The binder, a nanobody, covers a patch of a DUF167 domain-containing protein from Elusimicrobiota made up of one face of a helix, the loop and short helical turn that follow it, and the edge of a neighbouring strand. Every structure and every statement about binding here comes from computation, and none from experiment.

Target sequence: MGQYIKVKVHAGEKKNRFEQLAPDRFEIWVKAPAQEGRANQAVREVLAQALGVPPEQLSLVKGVTSPSKLFLKRG

Starting nanobody: QVQLQESGGGLVQAGGSLRLSCAASGTDFSELNFGWYRQAPGKERELVAGITSDGDTLYADSVKSRFTISRDNAKNTVYLQMNSLKPEDTAVYYCAAYYSRKSRYFYWGQGTQVTVSS

Co-folded model of the target and the binder:
Amino acid sequence: MGQYIKVKVHAGEKKNRFEQLAPDRFEIWVKAPAQEGRANQAVREVLAQALGVPPEQLSLVKGVTSPSKLFLKRG
Amino acid sequence: QVQLQESGGGLVQAGGSLRLSCAASGTDFSELNFGWYRQAPGKERELVAGITSDGDTLYADSVKSRFTISRDNAKNTVYLQMNSLKPEDTAVYYCAAYYSRKSRYFYWGQGTQVTVSS
């Protein structure tokens, strides 16, 4: 089945950065701006890299327009 | 099919340095993102450092300022310079690669052991 991962997002930052606060909880900073879903794509890519899984295994299930996001990690 | 070969691991005393290399073949190196991951016995695999095709870097907090990831597109090689090594850095280190967009796969090397003695 899947694992839910909570992410707090900071968009429009100088550098991409992450901090893993728990196995299922991250804080992520991305350069991409918040507008038009660009931050969401960047966050998914940073999270995928941090977890070592393909981005296609991560689905944004909650928080499309919120800095507090919930991802489902499959596999 | 991307193939990755790590090298440069070994035994080193605390405070020492090692440089890991990851040679990539079988694809367009410049389009890949790369990461160094490590796994100690009984622990989950974790990201150490990542570098995108554009050269943007990402570091785990535990290694920031001590480790540096870099890439040499002419040599199809990614490096991890590890300075100020601590016993806690002891792990098998894996090179991984993936494409940025719609990648279904991470490609993994075989791993290289790094052992830091006190």
């Amino acid at each position: 089945m899947g694992q839910y991962i909570k992410v707090k997002v900071h968009a429009g930052e100088k550098k991409n950065r992450f901090e893993q606060l728990a196995p299922d909880r991250f804080e992520i900073w991305v350069k991409a701006p918040a507008q038009e879903g660009r931050a969401n794509q960047a966050v998914r890519e940073v999270l995928a890299q941090a977890l070592g899984v393909p981005p296609e295994q991560l689905s944004l299930v909650k928080g499309v327009t919120s800095p507090s996001k919930l991802f489902l990690k499959r596999g | 099919q991307v193939q990755l070969q790590e090298s440069g691991g070994g035994l080193v005393q605390a405070g020492g340095s090692l440089r890991l290399s990851c040679a990539a073949s079988g694809t367009d190196f410049s389009e890949l993102n790369f990461g160094w991951y490590r796994q100690a016995p009984g622990k989950e695999r974790e990201l150490v450092a990542g570098i995108t095709s554009d050269g943007d870097t990402l570091y785990a907090d535990s290694v920031k300022s001590r480790f540096t990831i870099s890439r040499d597109n002419a040599k199809n090689t990614v490096y991890l310079q590890m300075n100020s090594l601590k016993p806690e850095d002891t792990a098998v280190y894996y090179c991984a690669a993936y494409y940025s967009r719609k990648s279904r796969y991470f490609y993994w090397g075989q791993g290289t052991q790094v052992t830091v003695s006190s």

Residues are numbered sequentially along each chain, without an antibody numbering scheme. At the start, the binder's framework does much of the work: Y37 and R45 hydrogen bond to the backbone of target Q49 and G52, L47 lies against target F18, Q49 and A50, and D61 forms a salt bridge with target R17. In CDR2, D56 pairs with target K31, and L58 rests between the target's strand and helix. In CDR3, Y98 touches target Q49, F106 covers target G52, V53 and P54, and R104 pairs with target E56.

A script chooses the mutations, all in the binder. Each candidate is built on and compared with the template, the best design so far, which is initially the starting nanobody.

The first candidate, G50Q/S103F, is predicted to bind much more weakly. Binder G50 sits just within reach of target Q49, and S103 grazes target P54, P55 and E56. With both enlarged, the model finds no reliable binding pose. Crowding is plausible, especially where glycine leaves no side chain at all, but either mutation could be responsible.

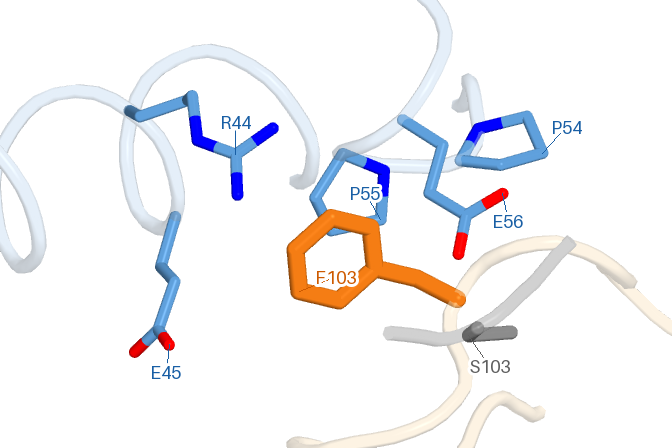
S103F laid onto the template's pose near target P54, P55 and E56, with the old side chain in gray, the new one in orange and target residues in blue. Each close-up shows one of several predicted models, with close polar atoms joined by dashes; the description keeps to bonds found in a majority of the models.

With R104K/F106Y, the modelled interaction stays about the same. Tyrosine at binder position 106 covers target G52, V53 and P54 as phenylalanine does, keeping a flat ring against this nonpolar loop. At 104, the salt bridge to target E56 gives way to a backbone hydrogen bond with the same residue. The template is unchanged.

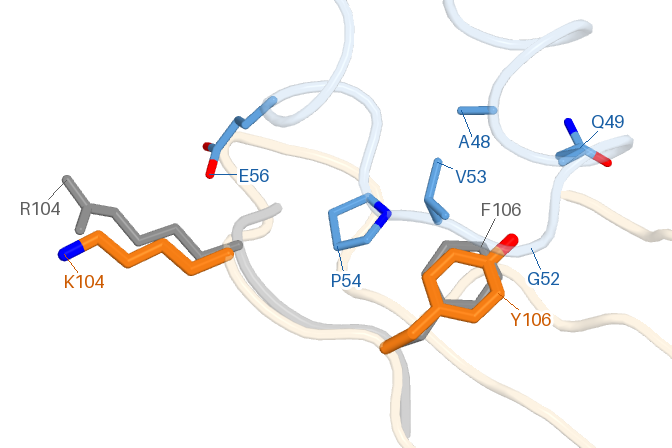
F106Y and R104K beside target G52, V53, P54 and E56.

F34V/T57V/L58F/S100V makes the modelled interaction much weaker. Binder L58 nestles against target N16, R17, F18, V46 and Q49, and the bulkier phenylalanine keeps these neighbours except R17. Positions 34 and 57 remain marginal, while V100 loses the serine's faint contact with the target. Binder R104 also loses its salt bridge. New contacts appear, including a backbone hydrogen bond from binder D61 to target F18, which suggests that the nanobody shifts to accommodate the ring, though L58F is not isolated here.

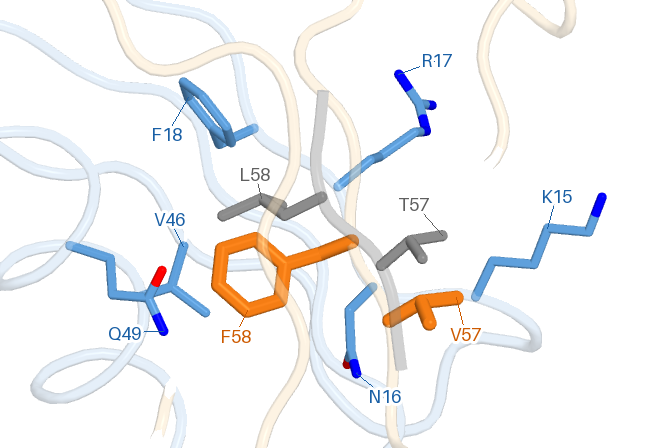
L58F and T57V with target N16, R17, F18, V46 and Q49.

The candidate I51V/S103R is predicted to bind more weakly. Binder position 51 only brushes target Q49, before and after. An arginine at 103 could in principle pair with target E56, but it makes only glancing contact there and with P54. Meanwhile binder R104 loses its bridge to that glutamate, and A60 settles against target F18. The added positive charge finds no firm partner.

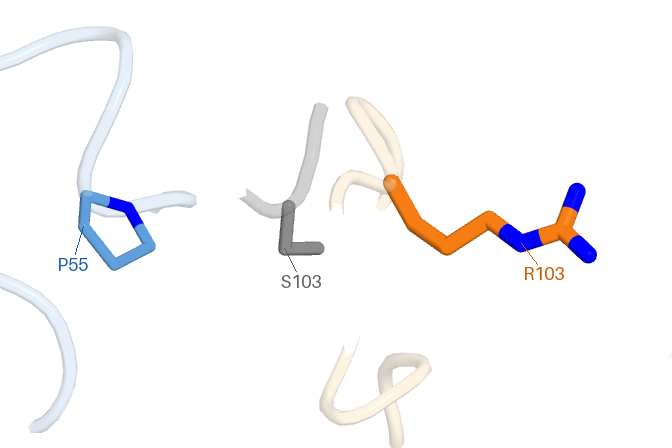
S103R next to target P55.

For I51P/S100H, the modelled interaction also gets weaker. Binder P51 gains a backbone hydrogen bond with target Q49, and binder S53 and D54 gain hydrogen bonds to target E45 and N16. However, H100 has no lasting contact, and the R104 salt bridge disappears. Proline restricts the backbone and may distort the base of CDR2, a cost that extra hydrogen bonds need not repay.

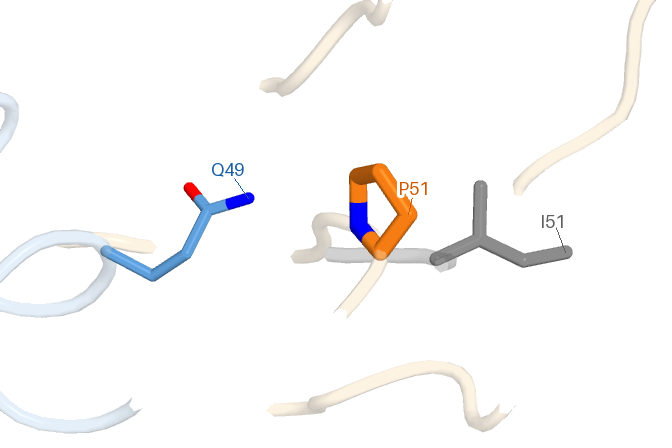
I51P beside target Q49.

R104K alone leaves predicted binding about level, and the template stays. The lysine only skims target P54 and E56, so the salt bridge is gone, while binder W108 picks up contact with target G52. Exposed charge pairs compete with water and often contribute little. This one appears dispensable, so its loss is probably not enough to explain the weaker candidates above.

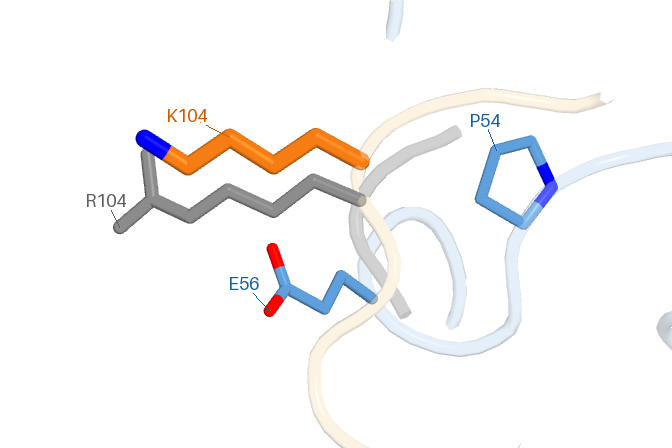
R104K with target P54 and E56.

K102R/Y105V is predicted to bind more weakly. Binder K102 and Y105 lie at the fringe, near target E56 and P54 respectively, and neither replacement holds a steady contact. The R104 bridge is lost again. These small contact changes do not clearly account for the result.

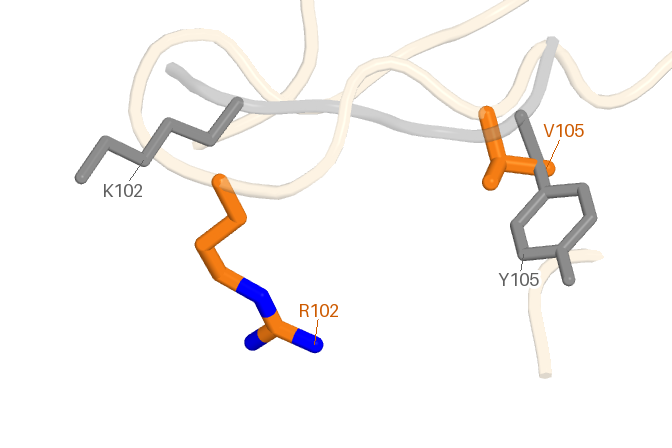
K102R and Y105V, with the template laid onto the candidate's pose and no target residue near enough to draw.

With L58H/Y98E/S100Y/K102H, the modelled interaction gets much weaker, and no dependable pose emerges. Histidine puts a polar ring where binder L58 meets target F18 and V46. Glutamate replaces the Y98 ring that lies on target Q49, bringing negative charge toward a helix that already carries E45. Either could be costly, and the peripheral changes at 100 and 102 cannot be excluded.

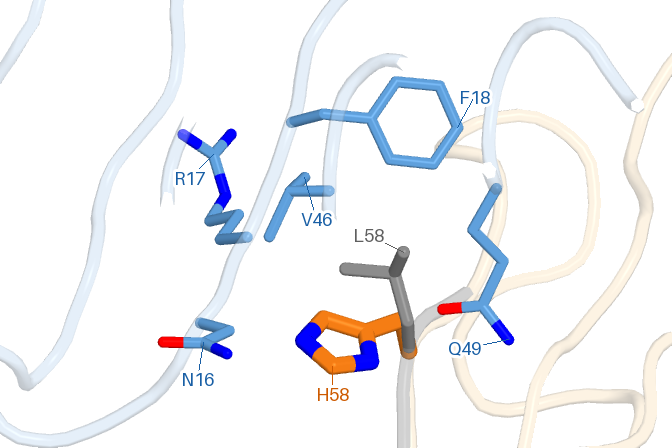
L58H laid onto the template's pose among target N16, R17, F18, V46 and Q49.

L58D/S103L is likewise predicted to bind far more weakly, without a settled pose. Aspartate at binder position 58 is shorter than leucine and would have to shed water to sit against target F18 and V46, even with R17 nearby. Leucine at 103 adds bulk beside target P54 and P55. The buried charge is the likelier problem, but that is an inference.

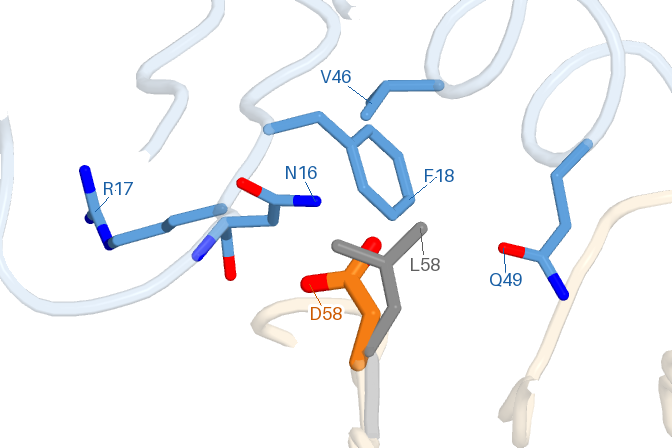
L58D laid onto the template's pose, facing target R17, F18 and V46.

The modelled interaction weakens sharply for L58F/Y98L/R104E/F106Y, and the complex cannot be placed with confidence. Tyrosine at binder position 106 has already appeared in a neutral candidate, so suspicion falls on the other changes. These enlarge residue 58, remove the aromatic ring from target Q49, and put a glutamate opposite target E56, where like charges would repel.

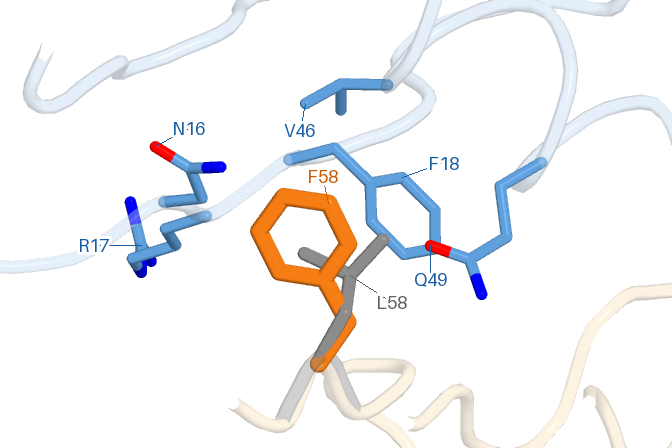
L58F laid onto the template's pose near target N16, F18, V46 and Q49.

F34Y/L58I/Y98S/K102L is predicted to bind much more weakly and yields no trustworthy pose. Isoleucine is as hydrophobic as leucine, but it branches closer to the backbone and may fit differently against target F18 and V46. Serine at binder position 98 removes most of the surface that meets target Q49. Positions 34 and 102 have only slight contacts to lose, and the individual effects cannot be separated.

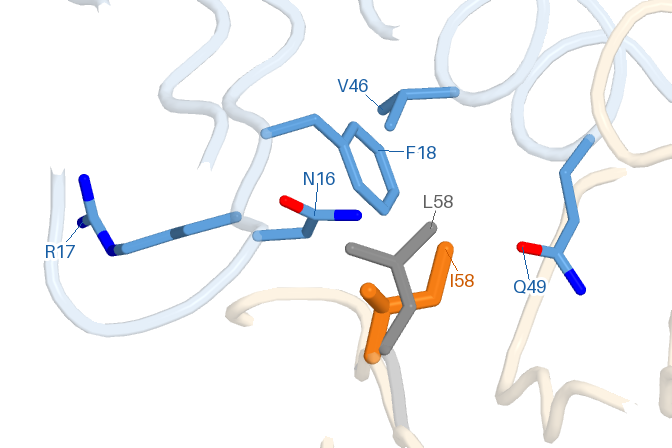
L58I laid onto the template's pose, with target N16, R17, F18, V46 and Q49.

S103G/F106M is predicted to bind more tightly, and it becomes the template. Binder G103 stays at the edge of target P54 and E56, while M106 lies on G52 and V53 without the ring's contact to P54. No added contact explains the gain. Glycine may let CDR3 turn more comfortably, and flexible methionine may adapt well to the shallow loop, but neither is tested alone.

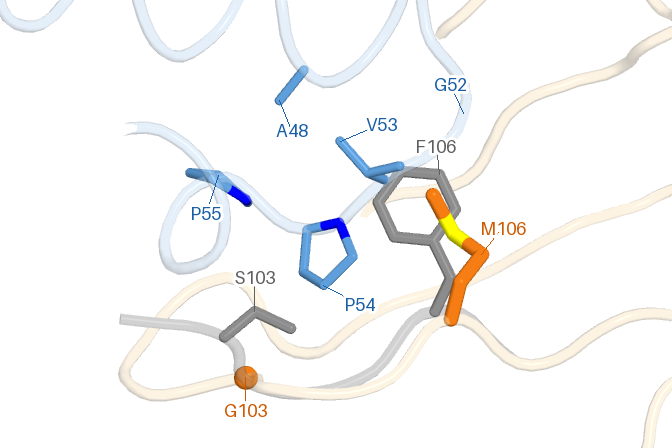
F106M and S103G beside target G52, V53, P54 and P55.

On this template, F34R/D56H/G103E/Y105A makes the modelled interaction much weaker. Histidine at binder position 56 loses the salt bridge to target K31, and R34 loses the faint contact with target Q49. E103 remains close to target E56, an unpromising neighbour for an acid, while A105 still grazes P54. The lost charge pair and the newly introduced charges are all plausible causes.

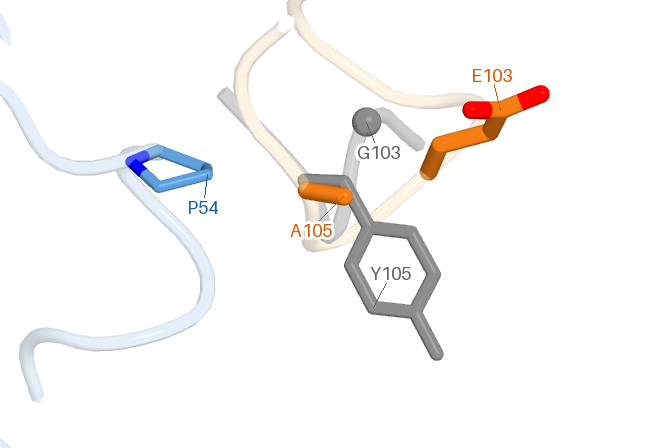
G103E and Y105A near target P54.

R104K, now in the S103G/F106M background, produces no real change in predicted binding and is not kept. The lysine rests against target E56 without forming arginine's salt bridge. Again, this pairing seems to matter little.

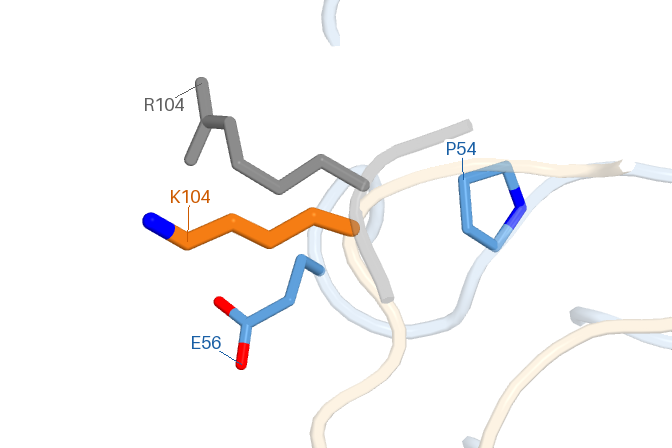
R104K alongside target P54 and E56.

With F34G/D56E/R104K/Y105A, the modelled interaction gets stronger, and all these mutations pass into the template. The binder's new E56 keeps the salt bridge to target K31 on a longer side chain. G34 has no steady target contact, and K104 and A105 remain at the margin near target P54. The contacts do not show where the gain arises. Since Y105A also occurs in a candidate predicted to be far weaker, it is no guarantee of improvement, and the contrast fits a preference for an acid at 56.

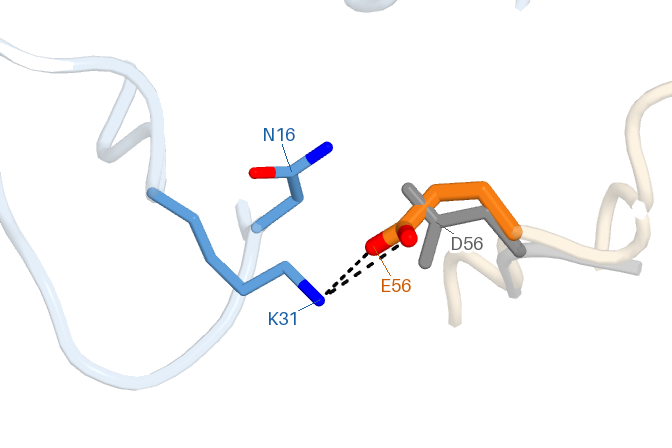
D56E with target N16 and K31.

K102G is predicted to bind about as tightly as the template, which stays in place. Binder K102 has no persistent target contact in this background, and glycine only just reaches target E56. Removing the whole side chain at little cost suggests that it contributes little here.

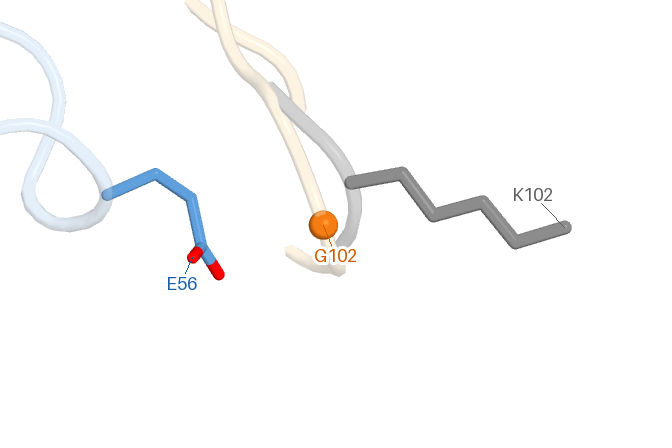
K102G near target E56.

N33K/L58I/Y98N/M106S makes the modelled interaction far weaker and leaves the pose unresolved. In the current template, binder N33 and Y98 both hydrogen bond to target E45, and Y98 also lies against P55. The candidate replaces both partners of E45, reshapes residue 58, and swaps the methionine on target G52 and V53 for a small polar serine. Lysine could complement E45, but any such benefit is hidden among so many changes.

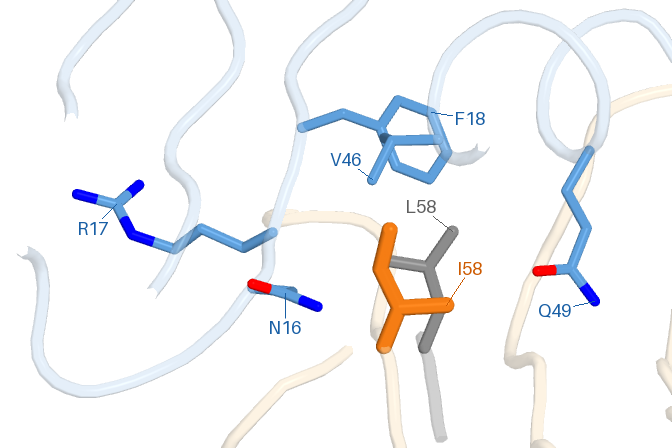
L58I laid onto the template's pose beside target R17, F18, V46 and Q49.

N33T is predicted to bind more tightly and becomes the template. Threonine at binder position 33 keeps the hydrogen bond to target E45 and adds packing against Q49. Because this is a single mutation, the gain belongs to it. The likely reason is that threonine offers both a hydroxyl for the carboxylate and a methyl group for the neighbouring helix surface.

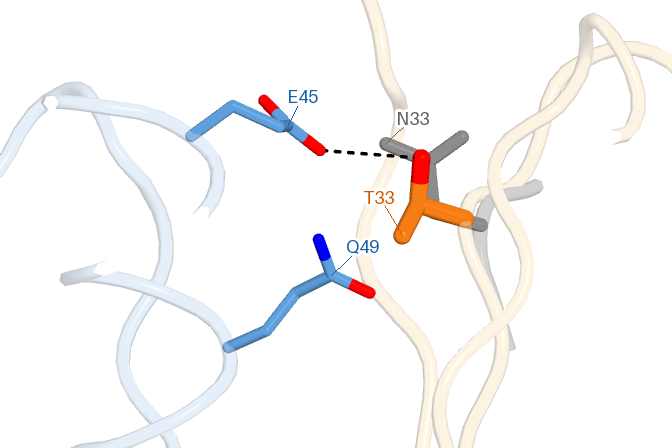
N33T with target E45 and Q49.

The best design overall carries N33T/F34G/D56E/S103G/R104K/Y105A/F106M. It is predicted to bind much more tightly than the starting nanobody, with a confidently modelled interface.

Final nanobody: QVQLQESGGGLVQAGGSLRLSCAASGTDFSELTGGWYRQAPGKERELVAGITSDGETLYADSVKSRFTISRDNAKNTVYLQMNSLKPEDTAVYYCAAYYSRKGKAMYWGQGTQVTVSS

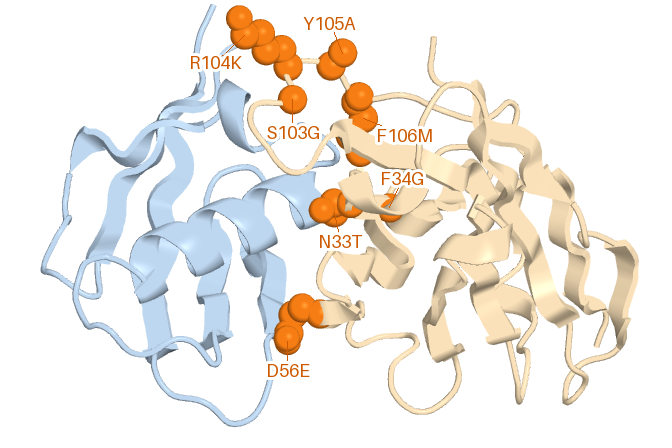
The final complex, with the target in pale blue, the binder in pale orange and side chains that differ from the start as orange spheres.

The predictions favor a binder that combines nonpolar packing with a few well-placed polar groups. Leucine at binder position 58 covers the patch around target F18 and V46, supported by L47. Every candidate that replaces L58 is predicted to bind much more weakly, although each also carries other mutations. Along the helix, the predictions favor threonine at 33 and a retained tyrosine at 98, both hydrogen bonding to target E45, with the threonine against Q49 and the ring against P54 and P55. The loop from target G52 to P54 suits a sizeable, largely nonpolar side chain at 106, methionine in the best design. Binder Y37 holds the backbone of target Q49 and binder D61 pairs with target R17, though neither is tested by mutation. An acid at binder position 56 complements target K31.

At the edge, the predictions favor a small residue at binder position 103, while the side chain at 102 and the salt bridge from 104 to target E56 appear optional. The changes to avoid, all seen only in combinations, are polar, charged or differently shaped residues at 58, loss of the ring at 98, loss of the acid at 56, bulk at 50 or 103, proline at 51, and new negative charge facing target E45 or E56.